Scientist: The site centres on a proline in a surface loop of the target, a SnoaL-like domain-containing protein from bacteria. Its partner is a 93-residue minibinder.

The target sequence is: MTDAFPLPTRPEDIIPSLVDRFNSGDVRNQMALYAPDAVFVANDGRVITDHEEIASIIGRDIKLGLPLKTNVRHVFVGGDTAQIIVDWSIEGKGPDGKEIRLGGSACDIARRGADGFWRYIIDNNQGTAVRQPA

The starting binder is: HNLTRRERRRRHALQLLDLADQLMANPGRAGEAIEQSKDALLEVAGMSEEEVEELASDPRKYAEGGDDEKLSDPVFKAYLRIARAAREELASQ

Computed backbone of the complex, before any changes:
């Protein structure tokens, strides 16, 4: 309804928006930052296109209740496309008391839509990591 | 011609990607875009005319059942259906 999370109009606003949306605790706020044709690259290298599955994956991390922290290294822009290099982490004690240490160096791609808003088109949160097949 | 029909379905699928973006950005003001996308919703998303009318009147009341408030949110359910249909059509091109 009321847009508590405005869509980014500049490529450098994408990661701050992602952080606010992730930390809201509602995966739907983060999914609004994805174009409907966006893909998610899983840790095993599988390219996931189904947004219900993407929401399920991201939702599991959100349900840990730990803050997403980021350090944006680069935002490279070519026309309506941006490449975002960002270090990220989710760390602390999870809901079961176990220590959680998630993180990586993402290489994400975003696109400026016809409506002028920037959205993810490739969420590749492990970026340069060597992936092991499942 | 099959090519003309393929071109129409491709245009409709692209229109549905734009609609999905608009629906998530501002569902309360998506009604006009939904009406303008009626043919695409019928042909590519497989919605009935009644479903399109319901969605256009208020996407936040789009009821495909479900009690899980977060993942069964009416707007998000409509988004998922429309986005999936558009992606599948474009992949088949």
């Amino acid at each position: 309804m009321t847009d508590a999370f405005p869509l980014p109009t500049r490529p450098e606003d994408i990661i701050p928006s992602l952080v606010d949306r992730f930390n809201s605790g509602d995966v739907r706020n983060q999914m609004a930052l994805y174009a409907p044709d966006a893909v998610f690259v899983a840790n095993d290298g599988r390219v996931i296109t189904d947004h219900e599955e993407i929401a399920s994956i991201i939702g599991r991390d959100i349900k840990l209740g730990l803050p997403l922290k980021t350090n944006v290294r680069h935002v490279f822009v070519g026309g309506d496309t941006a490449q975002i290099i960002v270090d990220w982490s989710i760390e602390g004690k999870g809901p079961d008391g176990k220590e959680i240490r998630l993180g990586g160096s993402a290489c994400d791609i975003a696109r400026r839509g016809a409506d002028g808003f920037w959205r993810y088109i490739i969420d590749n949160n492990q970026g340069t990591a060597v992936r092991q097949p499942a | 011609h099959n090519l003309t029909r393929r071109e129409r379905r491709r245009r409709h699928a692209l229109q549905l990607l734009d609609l999905a973006d608009q629906l998530m950005a501002n569902p309360g003001r998506a009604g006009e875009a939904i009406e303008q996308s009626k043919d695409a919703l019928l042909e590519v998303a497989g919605m009935s005319e009644e479903e399109v009318e319901e969605l256009a009147s208020d996407p936040r009341k789009y009821a495909e059942g479900g009690d899980d408030e977060k993942l069964s949110d009416p707007v998000f359910k409509a988004y998922l259906r429309i986005a999936r249909a558009a992606r599948e059509e474009l992949a088949s091109q």

How do they meet?

Colleague: The structures are models, so every effect on binding described here is a prediction rather than a measurement. That proline is the target's P36, surrounded by L17, A20 and D21 from the binder's first helix and Y79, A83 and R87 from its fourth. The binder's F76 and L80 lie against neighbouring target helices, while its D21, D73, R84 and R87 form salt bridges.

Scientist: What does D21E/G65A/P74V do to the starting binder?

Colleague: It is predicted to be advantageous and becomes the best design so far. Like the aspartate, E21 rests on the target's P36 and pairs with R119, though it also comes near the target's negative D115. Positions 65 and 74 make no lasting target contact before or after. Alanine and valine might suit those helices better than glycine and proline, but no single change can take the credit.

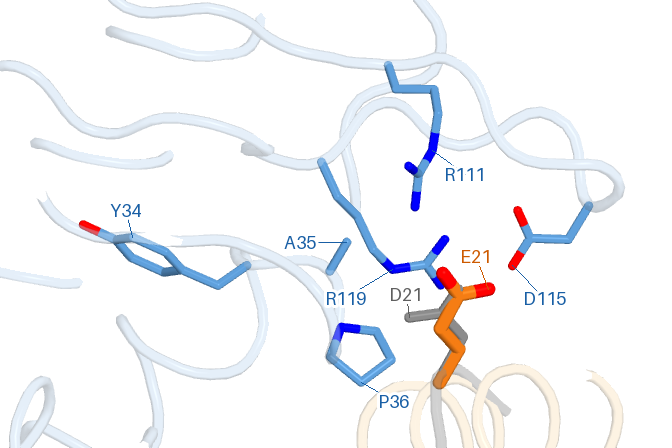
D21E near the target's P36, D115 and R119, with the old side chain gray, the new one orange and target residues blue. The close-ups each come from a single predicted structure, whose polar contacts are dashed; only those that persist from model to model count as bonds in the text.

Scientist: Building on that, what about E21R/F76V?

Colleague: The pair is predicted to be severely damaging and is dropped. No reliable binding arrangement emerges. Arginine would put a positive charge beside the target's R119, and valine would cover less of the target's R28, M31 and A55 than the phenylalanine ring does. Either could be responsible.

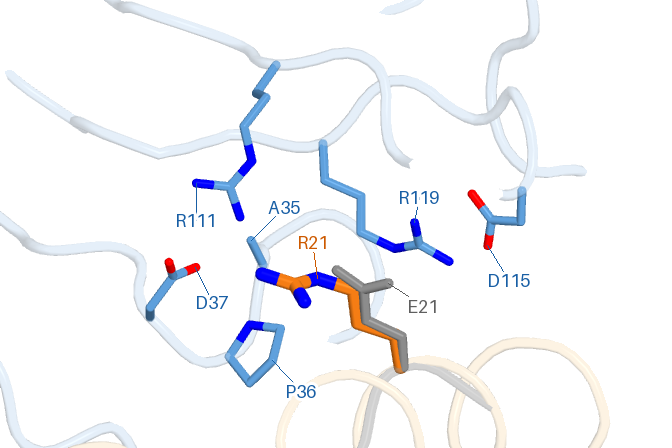
E21R overlaid on the earlier pose, near the target's P36, D115 and R119.

Scientist: How does R11Q/L71Y compare with the best design so far?

Colleague: This step is predicted to be advantageous, and both changes carry forward. Position 11 stays clear of the target. The binder's L71 leans on the target's R28, whereas Y71 has no steady partner, and the binder's E69 gains a salt bridge to that arginine. The new pairing may help, but the benefit would be indirect.

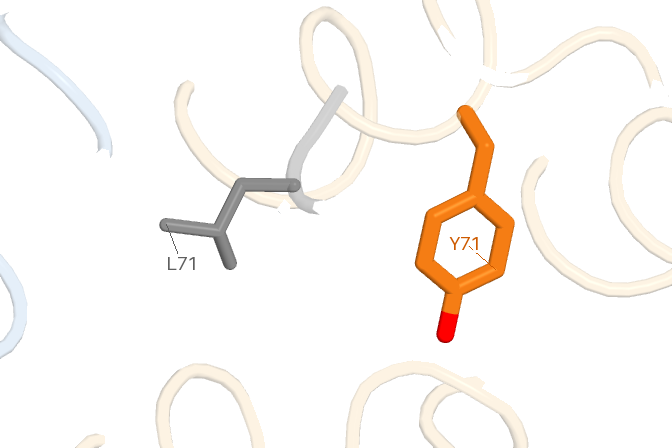
L71Y with the old binder overlaid on the new pose and no target residue close enough to draw.

Scientist: And D73W/V75A/R84E?

Colleague: Together they are predicted to be very damaging, so none stays. The model finds no dependable placement. Beforehand, the binder's D73 grazes the target's R28, V75 touches the target's M1, and R84 bridges to the target's D50 and E52. Turning R84 into an acid beside two acids is the likeliest problem, though it is not tested alone.

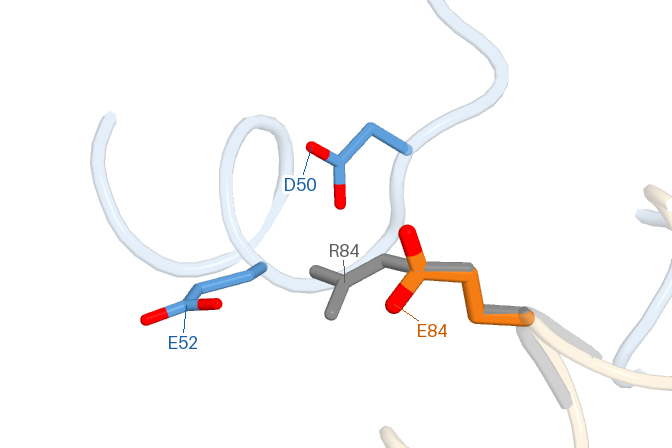
R84E beside the target's D50 and E52.

Scientist: What happens with P27N/L80F?

Colleague: That is predicted to be strongly damaging and is set aside. The binder's F80 keeps leucine's contacts with the target's H51 and E52 and reaches A55, which the binder's F76 stops touching. The larger ring may displace its neighbour. Meanwhile, position 27 trades a faint contact with the target's N-terminus for one with F117, and losing proline could loosen that binder loop.

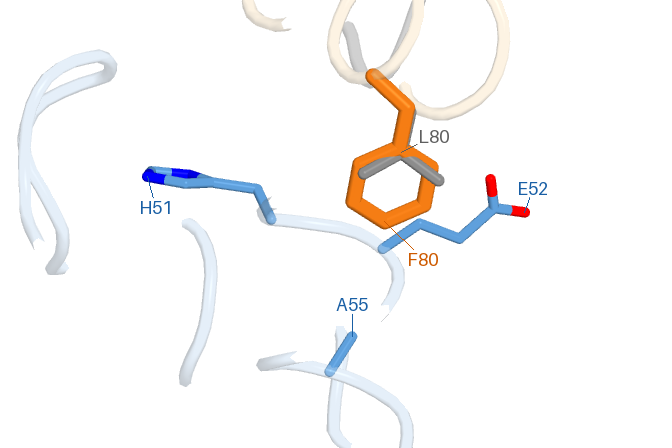
L80F against the target's H51, E52 and A55.

Scientist: Where does D68E/Y71L lead?

Colleague: It is predicted to be advantageous, giving a new best design so far with leucine restored at 71. The binder's D68 only brushes the target's T2, and neither new residue holds a target contact. Elsewhere, the binder's L17 regains its contact with the target's D37. These small differences do not readily explain the gain.

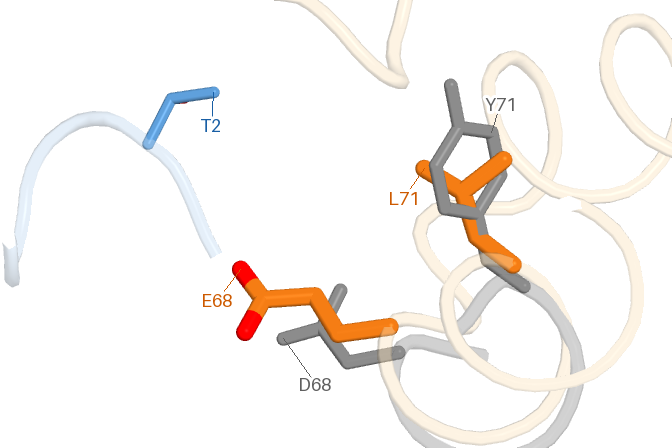
D68E and Y71L, with the target's T2.

Scientist: What about A20K/Y79I/A83Y?

Colleague: The combination is predicted to be severely damaging and is discarded. No convincing complex forms. All three original residues sit against the target's P36, and Y79 also hydrogen-bonds to the target's H51. Lysine and tyrosine probably need more room than the alanines occupy, while isoleucine cannot make that hydrogen bond.

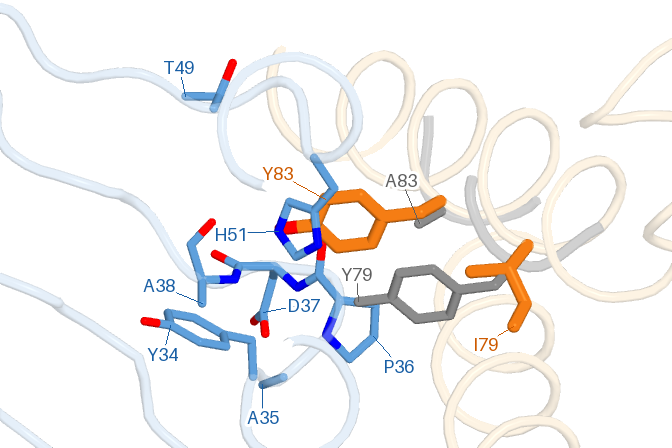
Y79I and A83Y overlaid on the earlier pose, around the target's P36 and H51.

Scientist: How does M24Y/V75I/R87V fare?

Colleague: It is predicted to be very damaging and goes no further. The binder's R87 hydrogen-bonds to the backbone of the target's P36 and T49, pairs with D50, and lies against D37 and H51. Valine keeps only the D37 contact. Y24 adds the target's M31 to its contact with A32, and I75 reaches the target's M1, but this extra packing plausibly cannot replace the lost polar network.

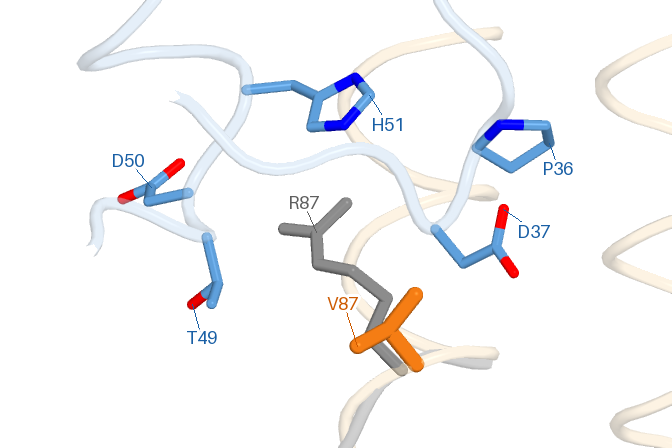
R87V among the target's P36, D37, T49, D50 and H51.

Scientist: Suppose the binder takes P27F/E69A/A83E?

Colleague: That step is predicted to be severely damaging, and the best design so far stands. The binder's position becomes uncertain. The changes remove a proline resting on the target's M1 and T2, delete the salt bridge to its R28, and put a larger, charged side chain beside its P36. Their separate costs are unknown.

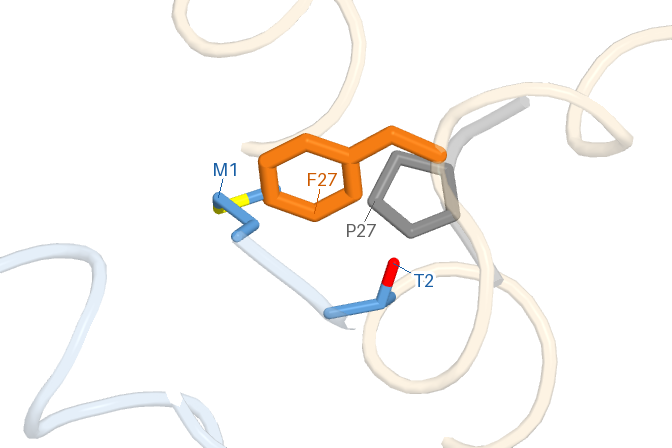
P27F overlaid on the earlier pose, beside the target's M1 and T2.

Scientist: And E21N/D73F?

Colleague: These are predicted to be strongly damaging and are left behind. The binder shifts, with N21 leaving the target's P36 and R119 to skim V39 and I122. Position 73, formerly just within reach of the target's R28, now meets the target's own F76. The added hydrophobic ring may encourage a different placement, though asparagine could contribute too.

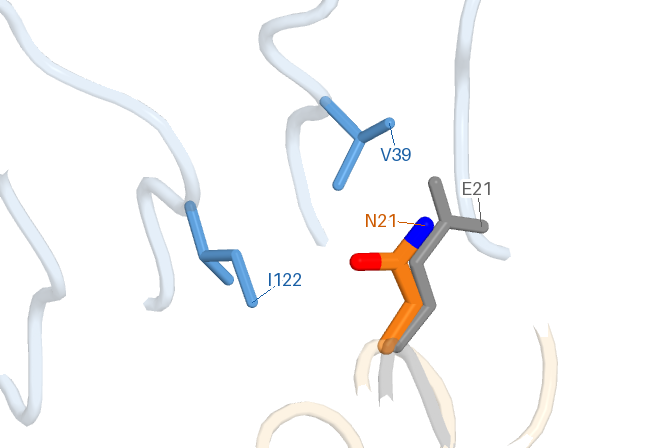
E21N with the old binder overlaid on the new pose, near the target's V39 and I122.

Scientist: What is the effect of L17A/N26K?

Colleague: It is predicted to be tolerated, with essentially no difference, so the best design so far is retained. Leucine covers the target's P36 and D37, while alanine hardly reaches P36. Position 26 swaps a glancing contact with the target's T2 for one with D3. The leucine's packing appears dispensable, at least in this pairing.

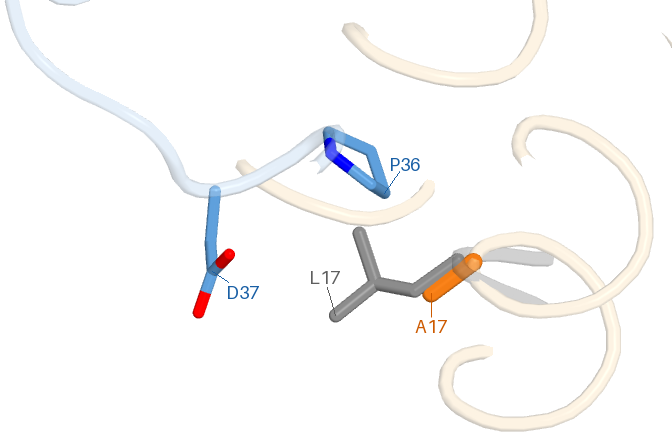
L17A beside the target's P36 and D37.

Scientist: What about A25P/L80A?

Colleague: This pair is predicted to be damaging and is not kept. The binder's A80 still touches the target's E52 but loses H51. Salt bridges from the binder's R84 to E52 and R87 to D50 also vanish, suggesting that leucine helps seat this helix. P25 settles against the target's L7, where alanine makes slight contact, but proline may also strain the binder's first helix.

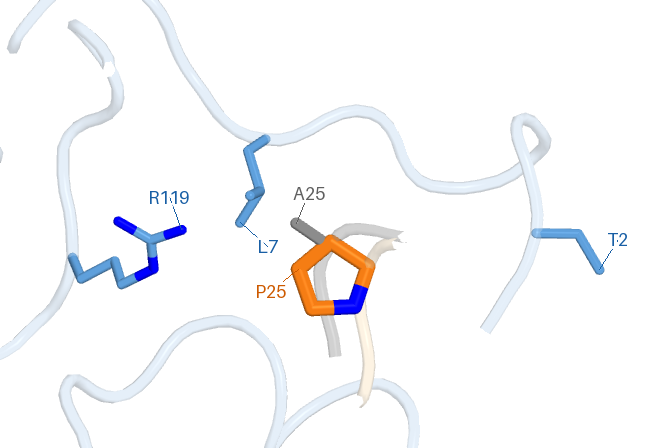
A25P near the target's T2, L7 and R119.

Scientist: How does E21A/S72A turn out?

Colleague: It is predicted to be tolerated, about level with the best design so far, which stays in place. A21 keeps the contact with the target's P36, losing both the R119 salt bridge and the like-charge approach to D115. Those losses may offset each other. Position 72 goes from resting on the target's R28 to just grazing it and M1. Neither original side chain looks essential.

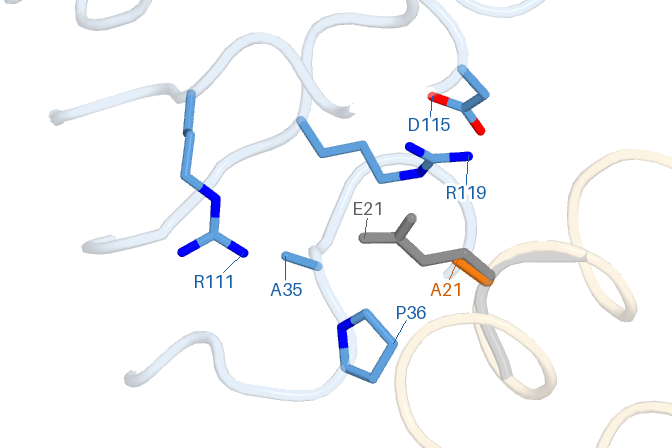
E21A near the target's P36, D115 and R119.

Scientist: And E69Y/L80S?

Colleague: That is predicted to be very damaging and is dropped. Like alanine, serine at 80 touches the target's E52 but not H51, and the same salt bridges from the binder's R84 and R87 disappear. Tyrosine at 69 also gives up the pairing with the target's R28. That further loss, or serine's polarity, may explain why this step costs more than A25P/L80A.

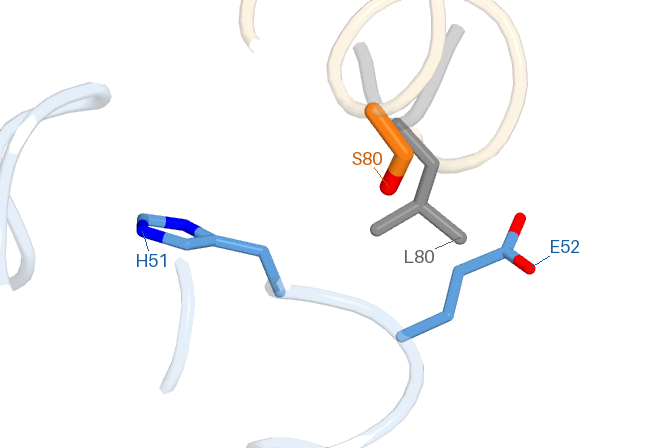
L80S beside the target's H51 and E52.

Scientist: What comes of M24I/F76I?

Colleague: The step is predicted to be severely damaging, and neither change is adopted. The binder docks differently, with I24 on the target's N23 and P67, and I76 on the target's S24. The original contacts with the target's R28, M31, A32 and A55 are gone from these positions. Branched isoleucines may fit that surface less well than flexible methionine and a flat ring.

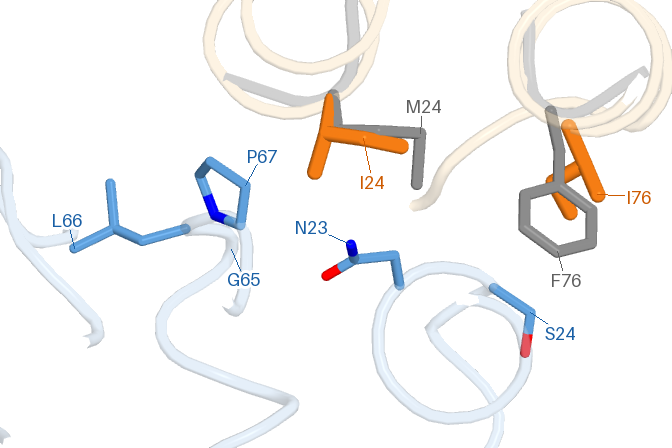
M24I and F76I with the old binder overlaid on the new pose, near the target's N23, S24 and P67.

Scientist: How about A20T/M24S/N26M?

Colleague: These changes are predicted to be strongly damaging and are passed over. The model settles on no trustworthy pose. Threonine adds bulk beside the target's P36, and serine removes most of the side chain that meets its A32. Both seem likelier causes than position 26, which only brushes the target's T2.

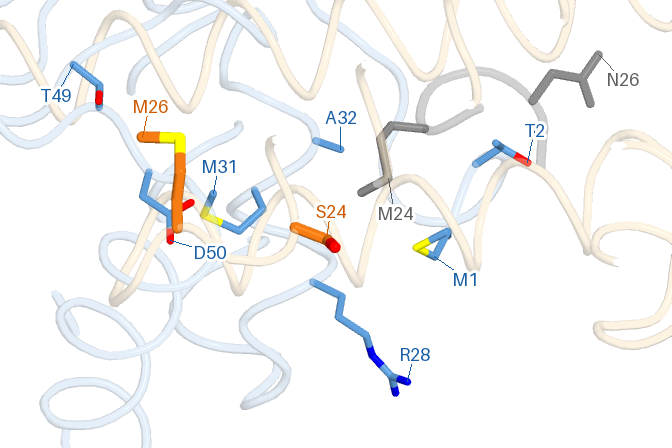
M24S and N26M overlaid on the earlier pose, near the target's T2, M31 and A32.

Scientist: What does M24V/D73E do?

Colleague: It is predicted to be damaging, so the best design so far remains. Valine still meets the target's A32, and glutamate skims its R28 just as aspartate does. The contacts leave the decline unexplained.

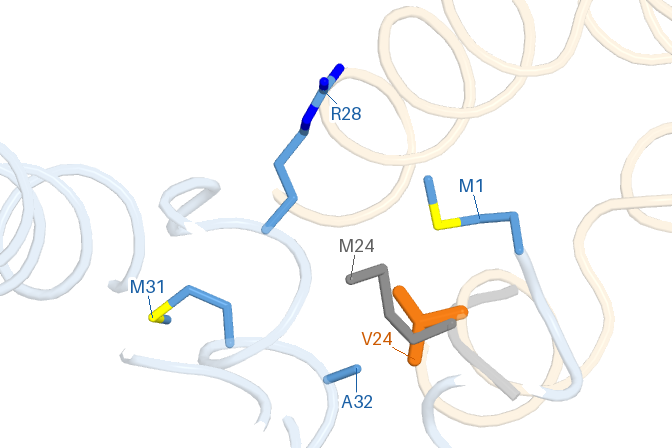
M24V near the target's R28, M31 and A32.

Scientist: Which design is best overall?

Colleague: The one carrying R11Q/D21E/G65A/D68E/P74V, predicted to be far better than the start, with a confidently modelled interface. Only one of those changes, D21E, holds a steady target contact.

Its sequence is: HNLTRRERRRQHALQLLDLAEQLMANPGRAGEAIEQSKDALLEVAGMSEEEVEELASDPRKYAEAGDEEKLSDVVFKAYLRIARAAREELASQ

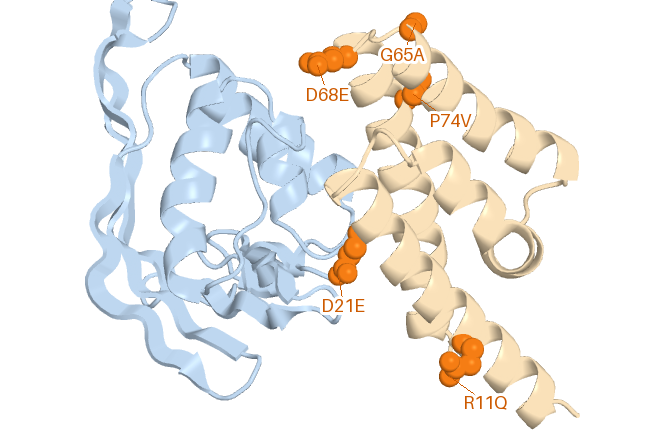
The final complex, with the target pale blue, the binder pale orange and side chains that differ from the start as orange spheres.

Scientist: So what does this target want from a binder?

Colleague: The predictions favor a snug fit around the target's P36, with small alanines at binder positions 20 and 83 and a tyrosine at 79 that hydrogen-bonds to the target's H51. They favor hydrophobic side chains of particular shapes nearby: methionine at 24 on the target's A32, phenylalanine at 76 across R28, M31 and A55, and leucine at 80 against H51 and E52. Binder arginines at 84 and 87 suit the acidic D50 and E52 patch, and glutamate at 69 complements the target's R28. Binder positions 17, 21 and 72 appear able to take alanine.

Every step makes several changes, so these preferences are inferences. The predictions argue against crowding P36, reshaping the hydrophobic residues at 24, 76 and 80, removing the arginines at 84 and 87, or placing a like charge against the target's D50, E52 or R119.